# Tuning a minibinder against a YlbF family regulator

A lone arginine stands beside a patch of aromatic and aliphatic side chains at the helical binding site of our target, a YlbF family regulator from Bacillota. The binder is a 68-residue minibinder that meets this site with two helices.

Target sequence: MDIIEKARELGRLIQEEESYKKLQDAQKNADADMELQRLIGEFNLKRMSINNEASKKERDQEKLSKLNTEMREAYSQIMSNENMIAYNDAKAAFDVVANRVLAIVQQSAEGADPETADYSQSSCSGSCATCGGCG

Starting binder: SHTLRIFMYQQELMKLDAATDSPKNKRLIKGGMKLLDDAAADPDLTDKEAQKVFNAVRKVIKKVKASQ

Predicted structure:
Amino acid sequence: MDIIEKARELGRLIQEEESYKKLQDAQKNADADMELQRLIGEFNLKRMSINNEASKKERDQEKLSKLNTEMREAYSQIMSNENMIAYNDAKAAFDVVANRVLAIVQQSAEGADPETADYSQSSCSGSCATCGGCG
Amino acid sequence: SHTLRIFMYQQELMKLDAATDSPKNKRLIKGGMKLLDDAAADPDLTDKEAQKVFNAVRKVIKKVKASQ
């Protein structure tokens, strides 16, 4: 009974999860969305312009305010994009499964009973530092 | 493309930067952000190069979170 082979089996099962498959599909759709890619590029350009202006000894406060407004508008359009929304929903769904599996493994490694270790049932029961949800 | 993954890591680093007052952590975050910015600007970024960037950024995130 090889623990490493069981870990590889677990990895294969994770990739068989419906939520994993949905996340992969959502990522493909987002990667193929040229408008989303353009918006992300615009957001990055505004962020870099803000950083450059903020590093100057004679900062232009009106320019910083305008750039920050434009950056926030790009962010809002990114987060409202249909493919970005689908990605975030799929990520949240997959994270539920992934966090549960990781918590069982981590809590077991810290001495918890594997039959009762579970993130979704009160992940702080053994150690708040390792729960991830105690923040 | 790697645009989405780069964006998601950029957002996480920005969140961590807003949450810390540590000059050391801010410097680590700035270094990670530079790696992501350079990757975003590279039209010829390969999958292997992107993975190296993501590995380095994950190390930064782990270090910053461990110090909080």

Every structure and change in binding here is predicted, and none is measured.

## 1. D37K

Binder D37, in helix 2, forms a salt bridge with target R47. Bearing the D37K substitution, the binder is predicted to bind less strongly than the starting design.

The lysine finds no steady partner, and binder M14 loses its contact with target F43. The likely cost is replacing an attractive charge pair with two neighbouring positive charges.

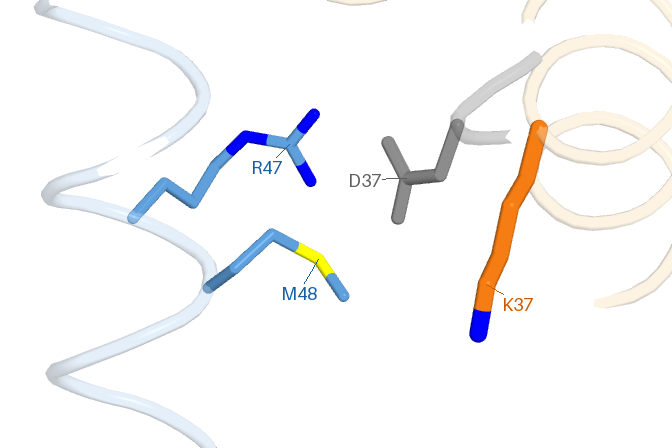
D37K beside target R47 and M48, with the old side chain gray, the new one orange and target residues blue. In every panel, a dashed line is a polar contact in that particular model; the discussion ignores those that don't recur across predictions.

## 2. M33Y

Binder M33, a turn earlier in helix 2, rests against target R47. The call for M33Y is that predicted binding goes down.

Tyrosine still lies against R47, so the contacts don't explain the drop. A flexible methionine may simply fit the arginine better than a rigid ring does.

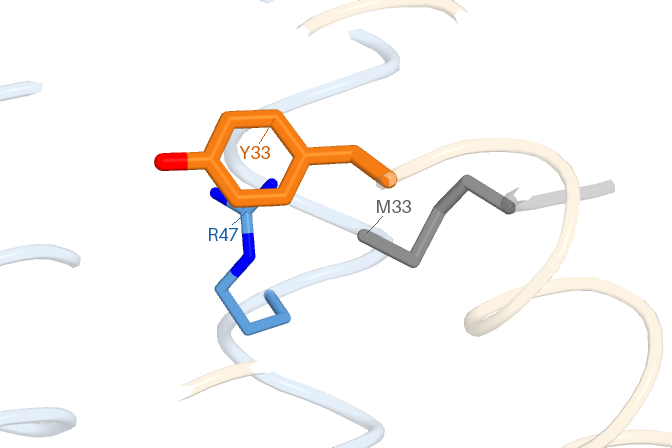
M33Y beside target R47.

## 3. M33E

This candidate puts glutamate where binder M33 meets target R47. Swapping in M33E is expected to give a weaker binder.

The glutamate only grazes R47, and binder M14 loses that residue too. No new salt bridge forms, which suggests that position 33 contributes through nonpolar contact with the arginine's long side chain.

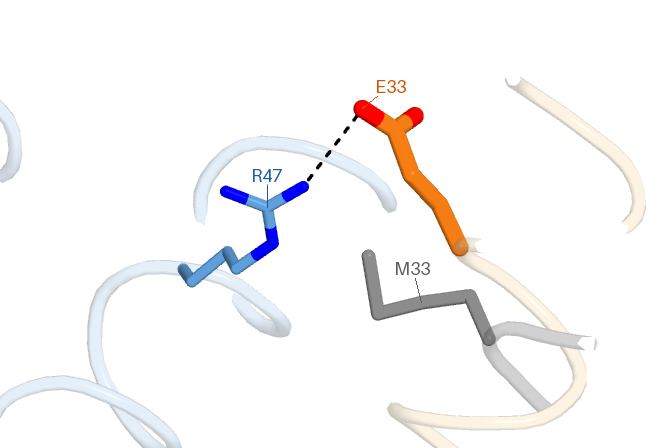
M33E beside target R47.

## 4. T3S

Early in helix 1, binder T3 hydrogen bonds to target Q37 and sits against Q37 and I40. With T3S, the modelled complex is about as stable as before, so the starting design stays.

Serine keeps the hydrogen bond but gives up the packing. Threonine's methyl group apparently adds little.

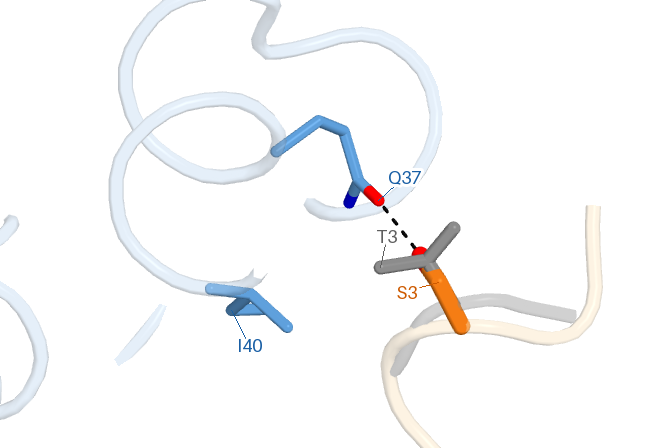
T3S with target Q37 and I40.

## 5. A40Y

Binder A40, in helix 2, just reaches target N44. The prediction classes A40Y as affinity-enhancing, and this candidate becomes the best design so far.

The tyrosine hydrogen bonds to the backbone of target G41. Elsewhere, binder R5 picks up target Q27 and binder D37 picks up target M48. The benefit probably comes from settling onto a surface that alanine is too short to use.

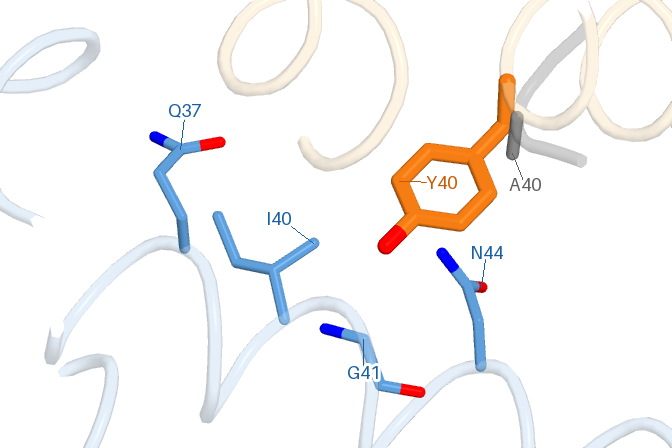
A40Y with target Q37, I40, G41 and N44.

## 6. F7Y

Binder F7, in helix 1, nestles among target I40, F43, Y75, I78 and M84. Our model estimates that F7Y leaves binding about unchanged, and phenylalanine stays.

Tyrosine keeps all those neighbours except Y75. The shared aromatic ring seems to do the work, with no net help from the hydroxyl.

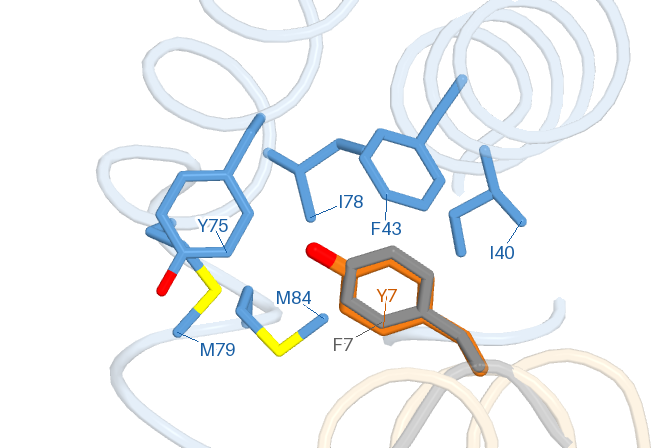
F7Y among target I40, F43, Y75, I78, M79 and M84.

## 7. T3G

This substitution removes the binder side chain that hydrogen bonds to target Q37 and contacts I40. Carrying T3G, the binder is predicted to hold the target about as strongly as the best design so far, which keeps T3.

Glycine merely brushes target D31, Q37 and I40, while binder Y40 gains contact with target N44. Together with T3S, this suggests that the side chain at position 3 is dispensable.

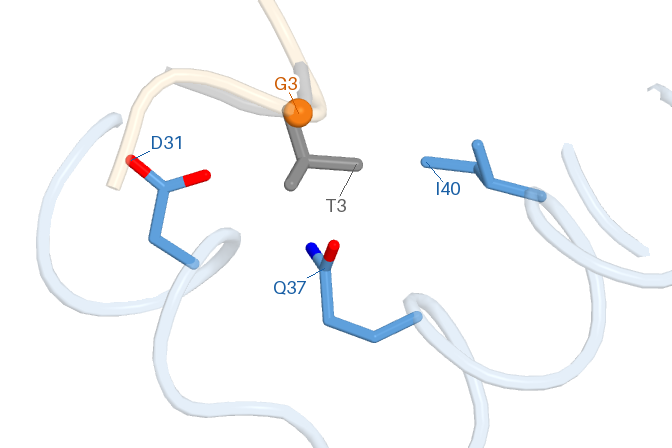
T3G with target D31, Q37 and I40.

## 8. Y40R

Binder Y40 hydrogen bonds to the backbone of target G41. For Y40R, computed binding is essentially flat, and tyrosine is retained.

Arginine loses that bond and lies against target N44 instead. Packing can apparently stand in for the hydrogen bond here.

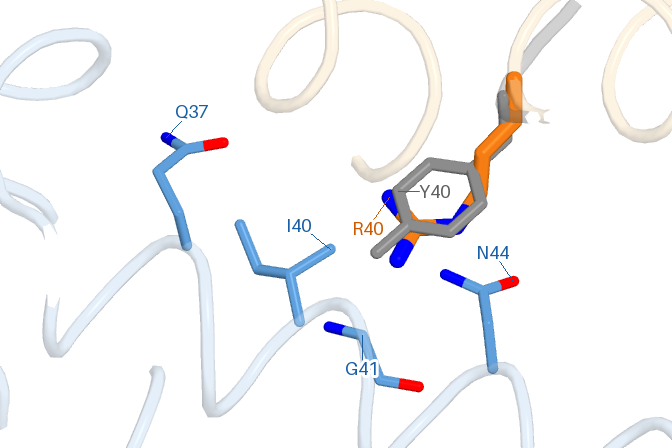
Y40R with target Q37, I40, G41 and N44.

## 9. L4G

Binder L4, in helix 1, leans on target M84 and Y87. Swapping in L4G leaves a weaker binder in the prediction.

Glycine makes only glancing contact with target D31, I40 and Y87, and the binder shifts position. Binder F7 and Q11 now reach target M79 and binder M8 reaches K91, while binder R5, Q11 and M14 lose target Q27, F43 and R47 respectively. Leucine probably helps seat the helix, and glycine may also loosen the helix itself.

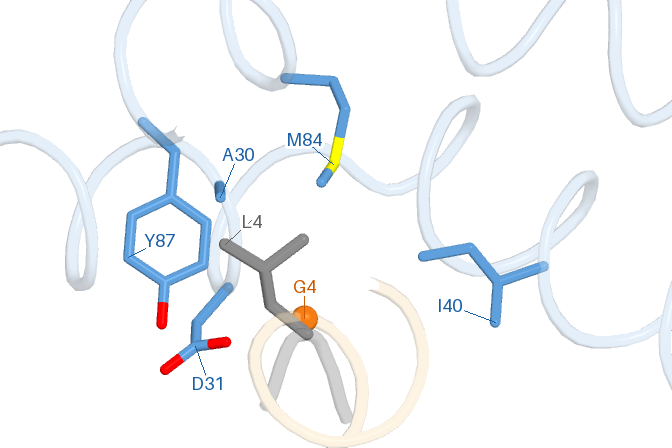
L4G with target A30, D31, I40, M84 and Y87.

## 10. F7D

Here aspartate replaces the binder ring that sits among target I40, F43, Y75, I78 and M84. If the binder acquires F7D, the complex is predicted to be far less stable.

Aspartate hardly reaches target I40, M79 and M84, and the binder moves. New contacts, including a hydrogen bond from binder S1 to target D31, do not compensate. A short, charged side chain likely leaves the hydrophobic patch unfilled and is costly to strip of water.

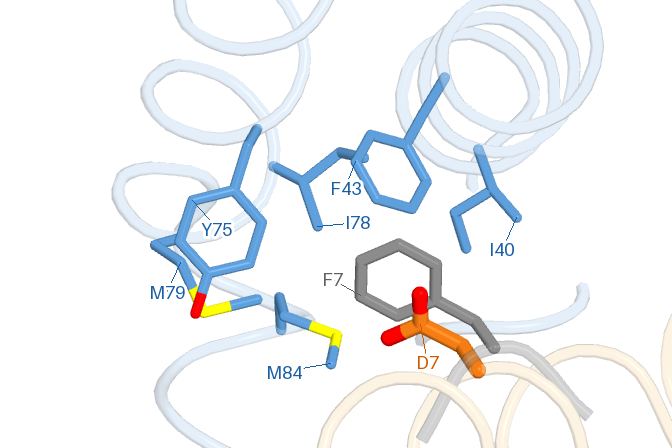
F7D among target I40, F43, Y75, I78, M79 and M84.

## 11. Y40L

Leucine now replaces binder Y40, the partner of the target's G41 backbone. Y40L is classed as roughly neutral for predicted affinity, so Y40 remains.

Leucine rests on target N44, as arginine does. This position does not seem to need a polar group.

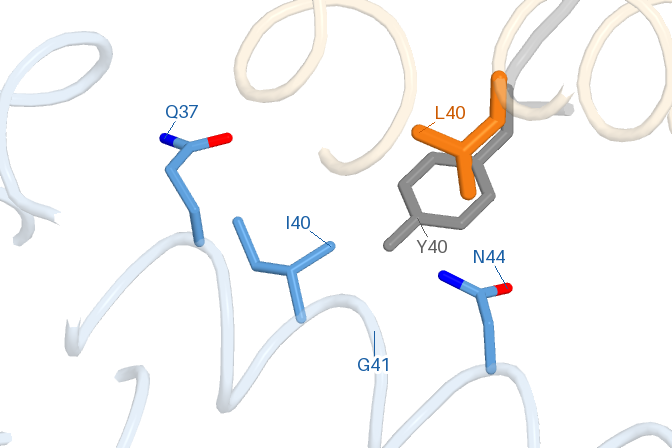
Y40L with target Q37, I40, G41 and N44.

## 12. Y40K

This candidate trades the same tyrosine, bonded to target G41, for lysine. Our model estimates that Y40K diminishes binding.

Lysine only skims target N44, and binder Q10 loses its hydrogen bond to that residue. Charge alone is an unlikely cause, since arginine is tolerated. More plausibly, lysine fails to settle against this surface.

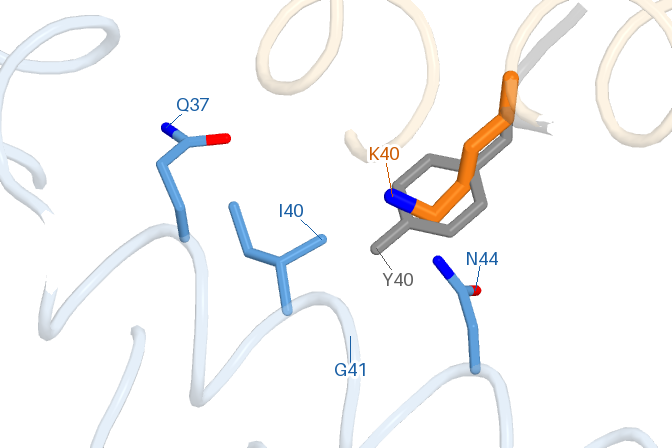
Y40K with target Q37, I40, G41 and N44.

## 13. Q11V

Binder Q11, in helix 1, lies against the rings of target F43 and Y75. Bearing Q11V, the binder is predicted to bind more strongly, and the substitution joins A40Y in the best design so far.

Valine keeps only Y75. Binder M14 gains target M71 and binder S1 hydrogen bonds to target D31, while binder T3 loses its bond to target Q37 and binder R5 leaves target Q27. A compact nonpolar side chain may suit this aromatic surface better than an amide, though the adjustments elsewhere could contribute.

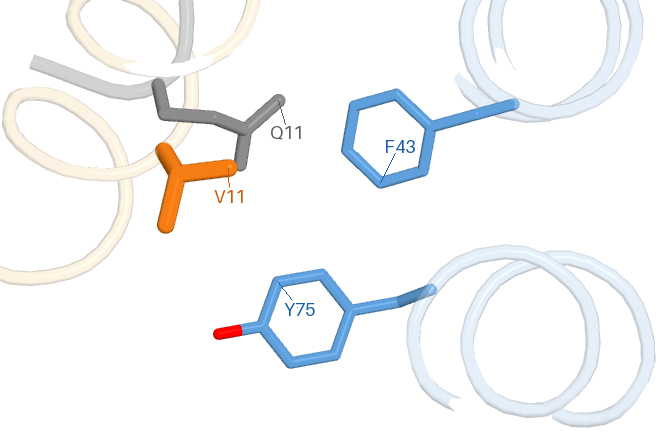
Q11V with target F43 and Y75.

## 14. L4V

In the current design, binder L4 contacts target A30, M84 and Y87. The call for L4V is that predicted binding goes up, so it is carried forward too.

Valine keeps those contacts, and its backbone hydrogen bonds to target D31. Binder S1 gives up its bonds to D31, and binder T3 regains its bond to target Q37. The smaller side chain may let the start of helix 1, with its free backbone NH groups, approach the aspartate.

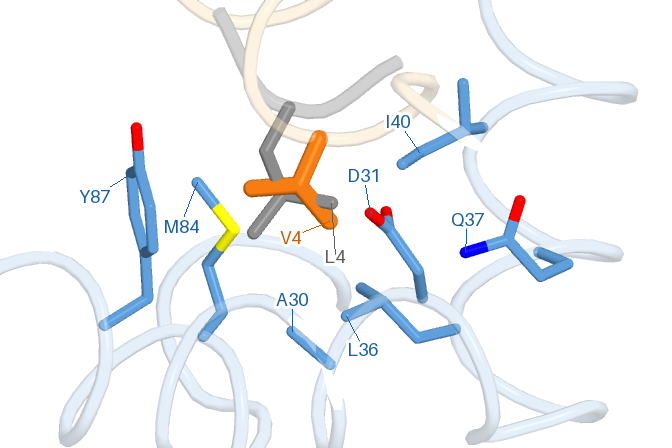
L4V with target residues including A30, D31, M84 and Y87.

## 15. F7V

Binder F7 still spans target I40, F43, Y75, I78 and M84. Swapping in F7V is expected to weaken binding.

Valine reaches only I40 and F43. Binder V4 also loses target A30 and its bond to D31, and binder T3 loses target I40, although binder S1 bonds to D31 again. Hydrophobic character alone seems insufficient without the reach of a ring.

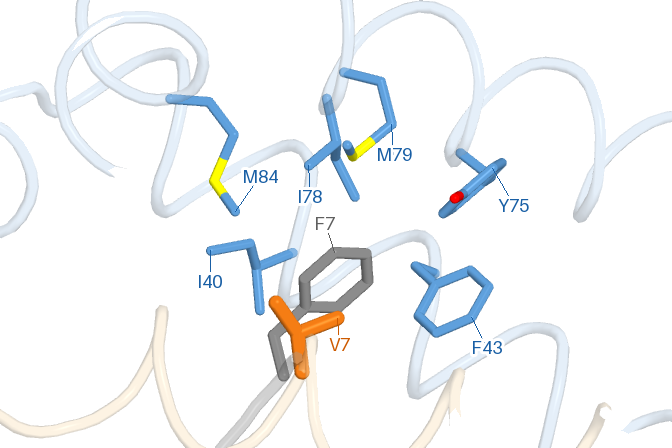
F7V among target I40, F43, Y75, I78, M79 and M84.

## 16. F7Y

Tyrosine again replaces binder F7 in the patch around target F43 and Y75, now with Q11V and L4V present. With F7Y, the modelled complex is about as stable as before, and F7 is kept.

The ring exchanges target Y75 for M79, while binder V4 and M8 add packing against target D31 and N88 respectively. Either ring appears to fill the patch in both backgrounds.

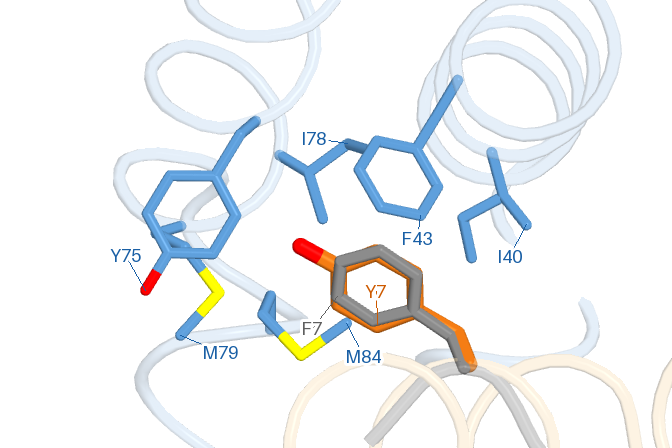
F7Y with target I40, F43, Y75, I78, M79 and M84.

## 17. V4R

Binder V4 touches target A30, M84 and Y87, and its backbone bonds to D31. The prediction classes V4R as affinity-reducing.

Arginine forms a salt bridge with target D31, hydrogen bonds to Y87 and lies along Q27 and Y87. However, it gives up A30, M84 and the backbone bond. The new polar contacts, which must compete with water, probably cannot repay the loss of a snug nonpolar fit.

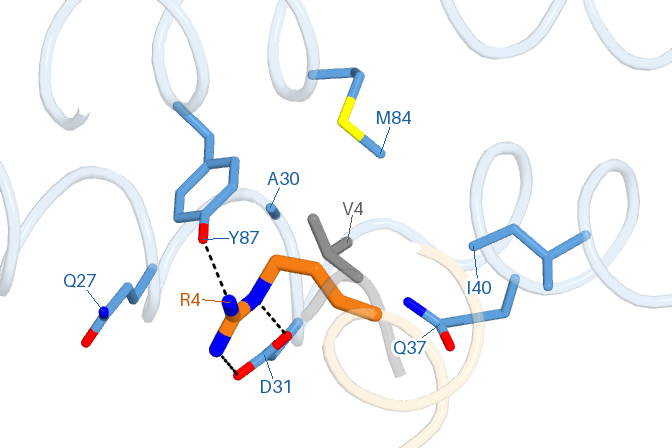
V4R with target residues including Q27, A30, D31, M84 and Y87.

## What this target wants from a binder

The best design overall is candidate 14, which carries L4V, Q11V and A40Y. It is predicted to bind far better than the starting design, and its interface is modelled with confidence.

Final binder: SHTVRIFMYQVELMKLDAATDSPKNKRLIKGGMKLLDDAYADPDLTDKEAQKVFNAVRKVIKKVKASQ

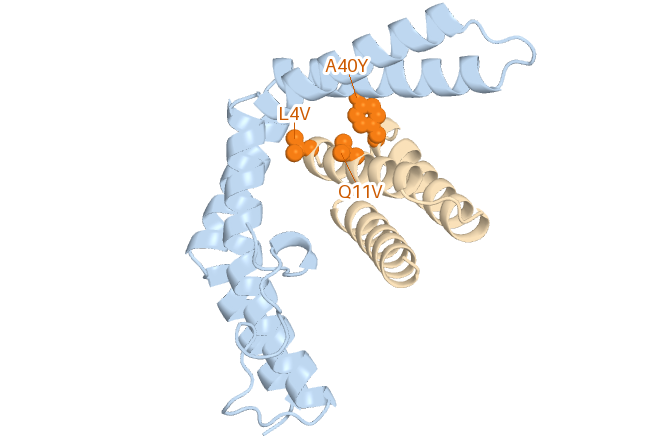
The final complex, with the target pale blue, the binder pale orange and the side chains from L4V, Q11V and A40Y as orange spheres.

On binder helix 1, the predictions favor phenylalanine or tyrosine at position 7, covering the patch around target I40, F43, I78 and M84. They favor compact nonpolar residues on either side: valine at 4 against target A30, M84 and Y87, and valine at 11 against Y75. Position 3 tolerates smaller residues. Binder M8, Q10 and M14 also contact the target, but their preferences are untested.

On helix 2, they favor methionine at 33 and aspartate at 37, giving target R47 both a packing partner and a countercharge. Position 40 does best with a side chain that settles near target G41 or N44, with tyrosine, leucine and arginine about equal.

The predictions argue most strongly against aspartate at binder position 7. They also disfavor valine there, glycine or arginine at 4, tyrosine or glutamate at 33, and lysine at 37 or 40.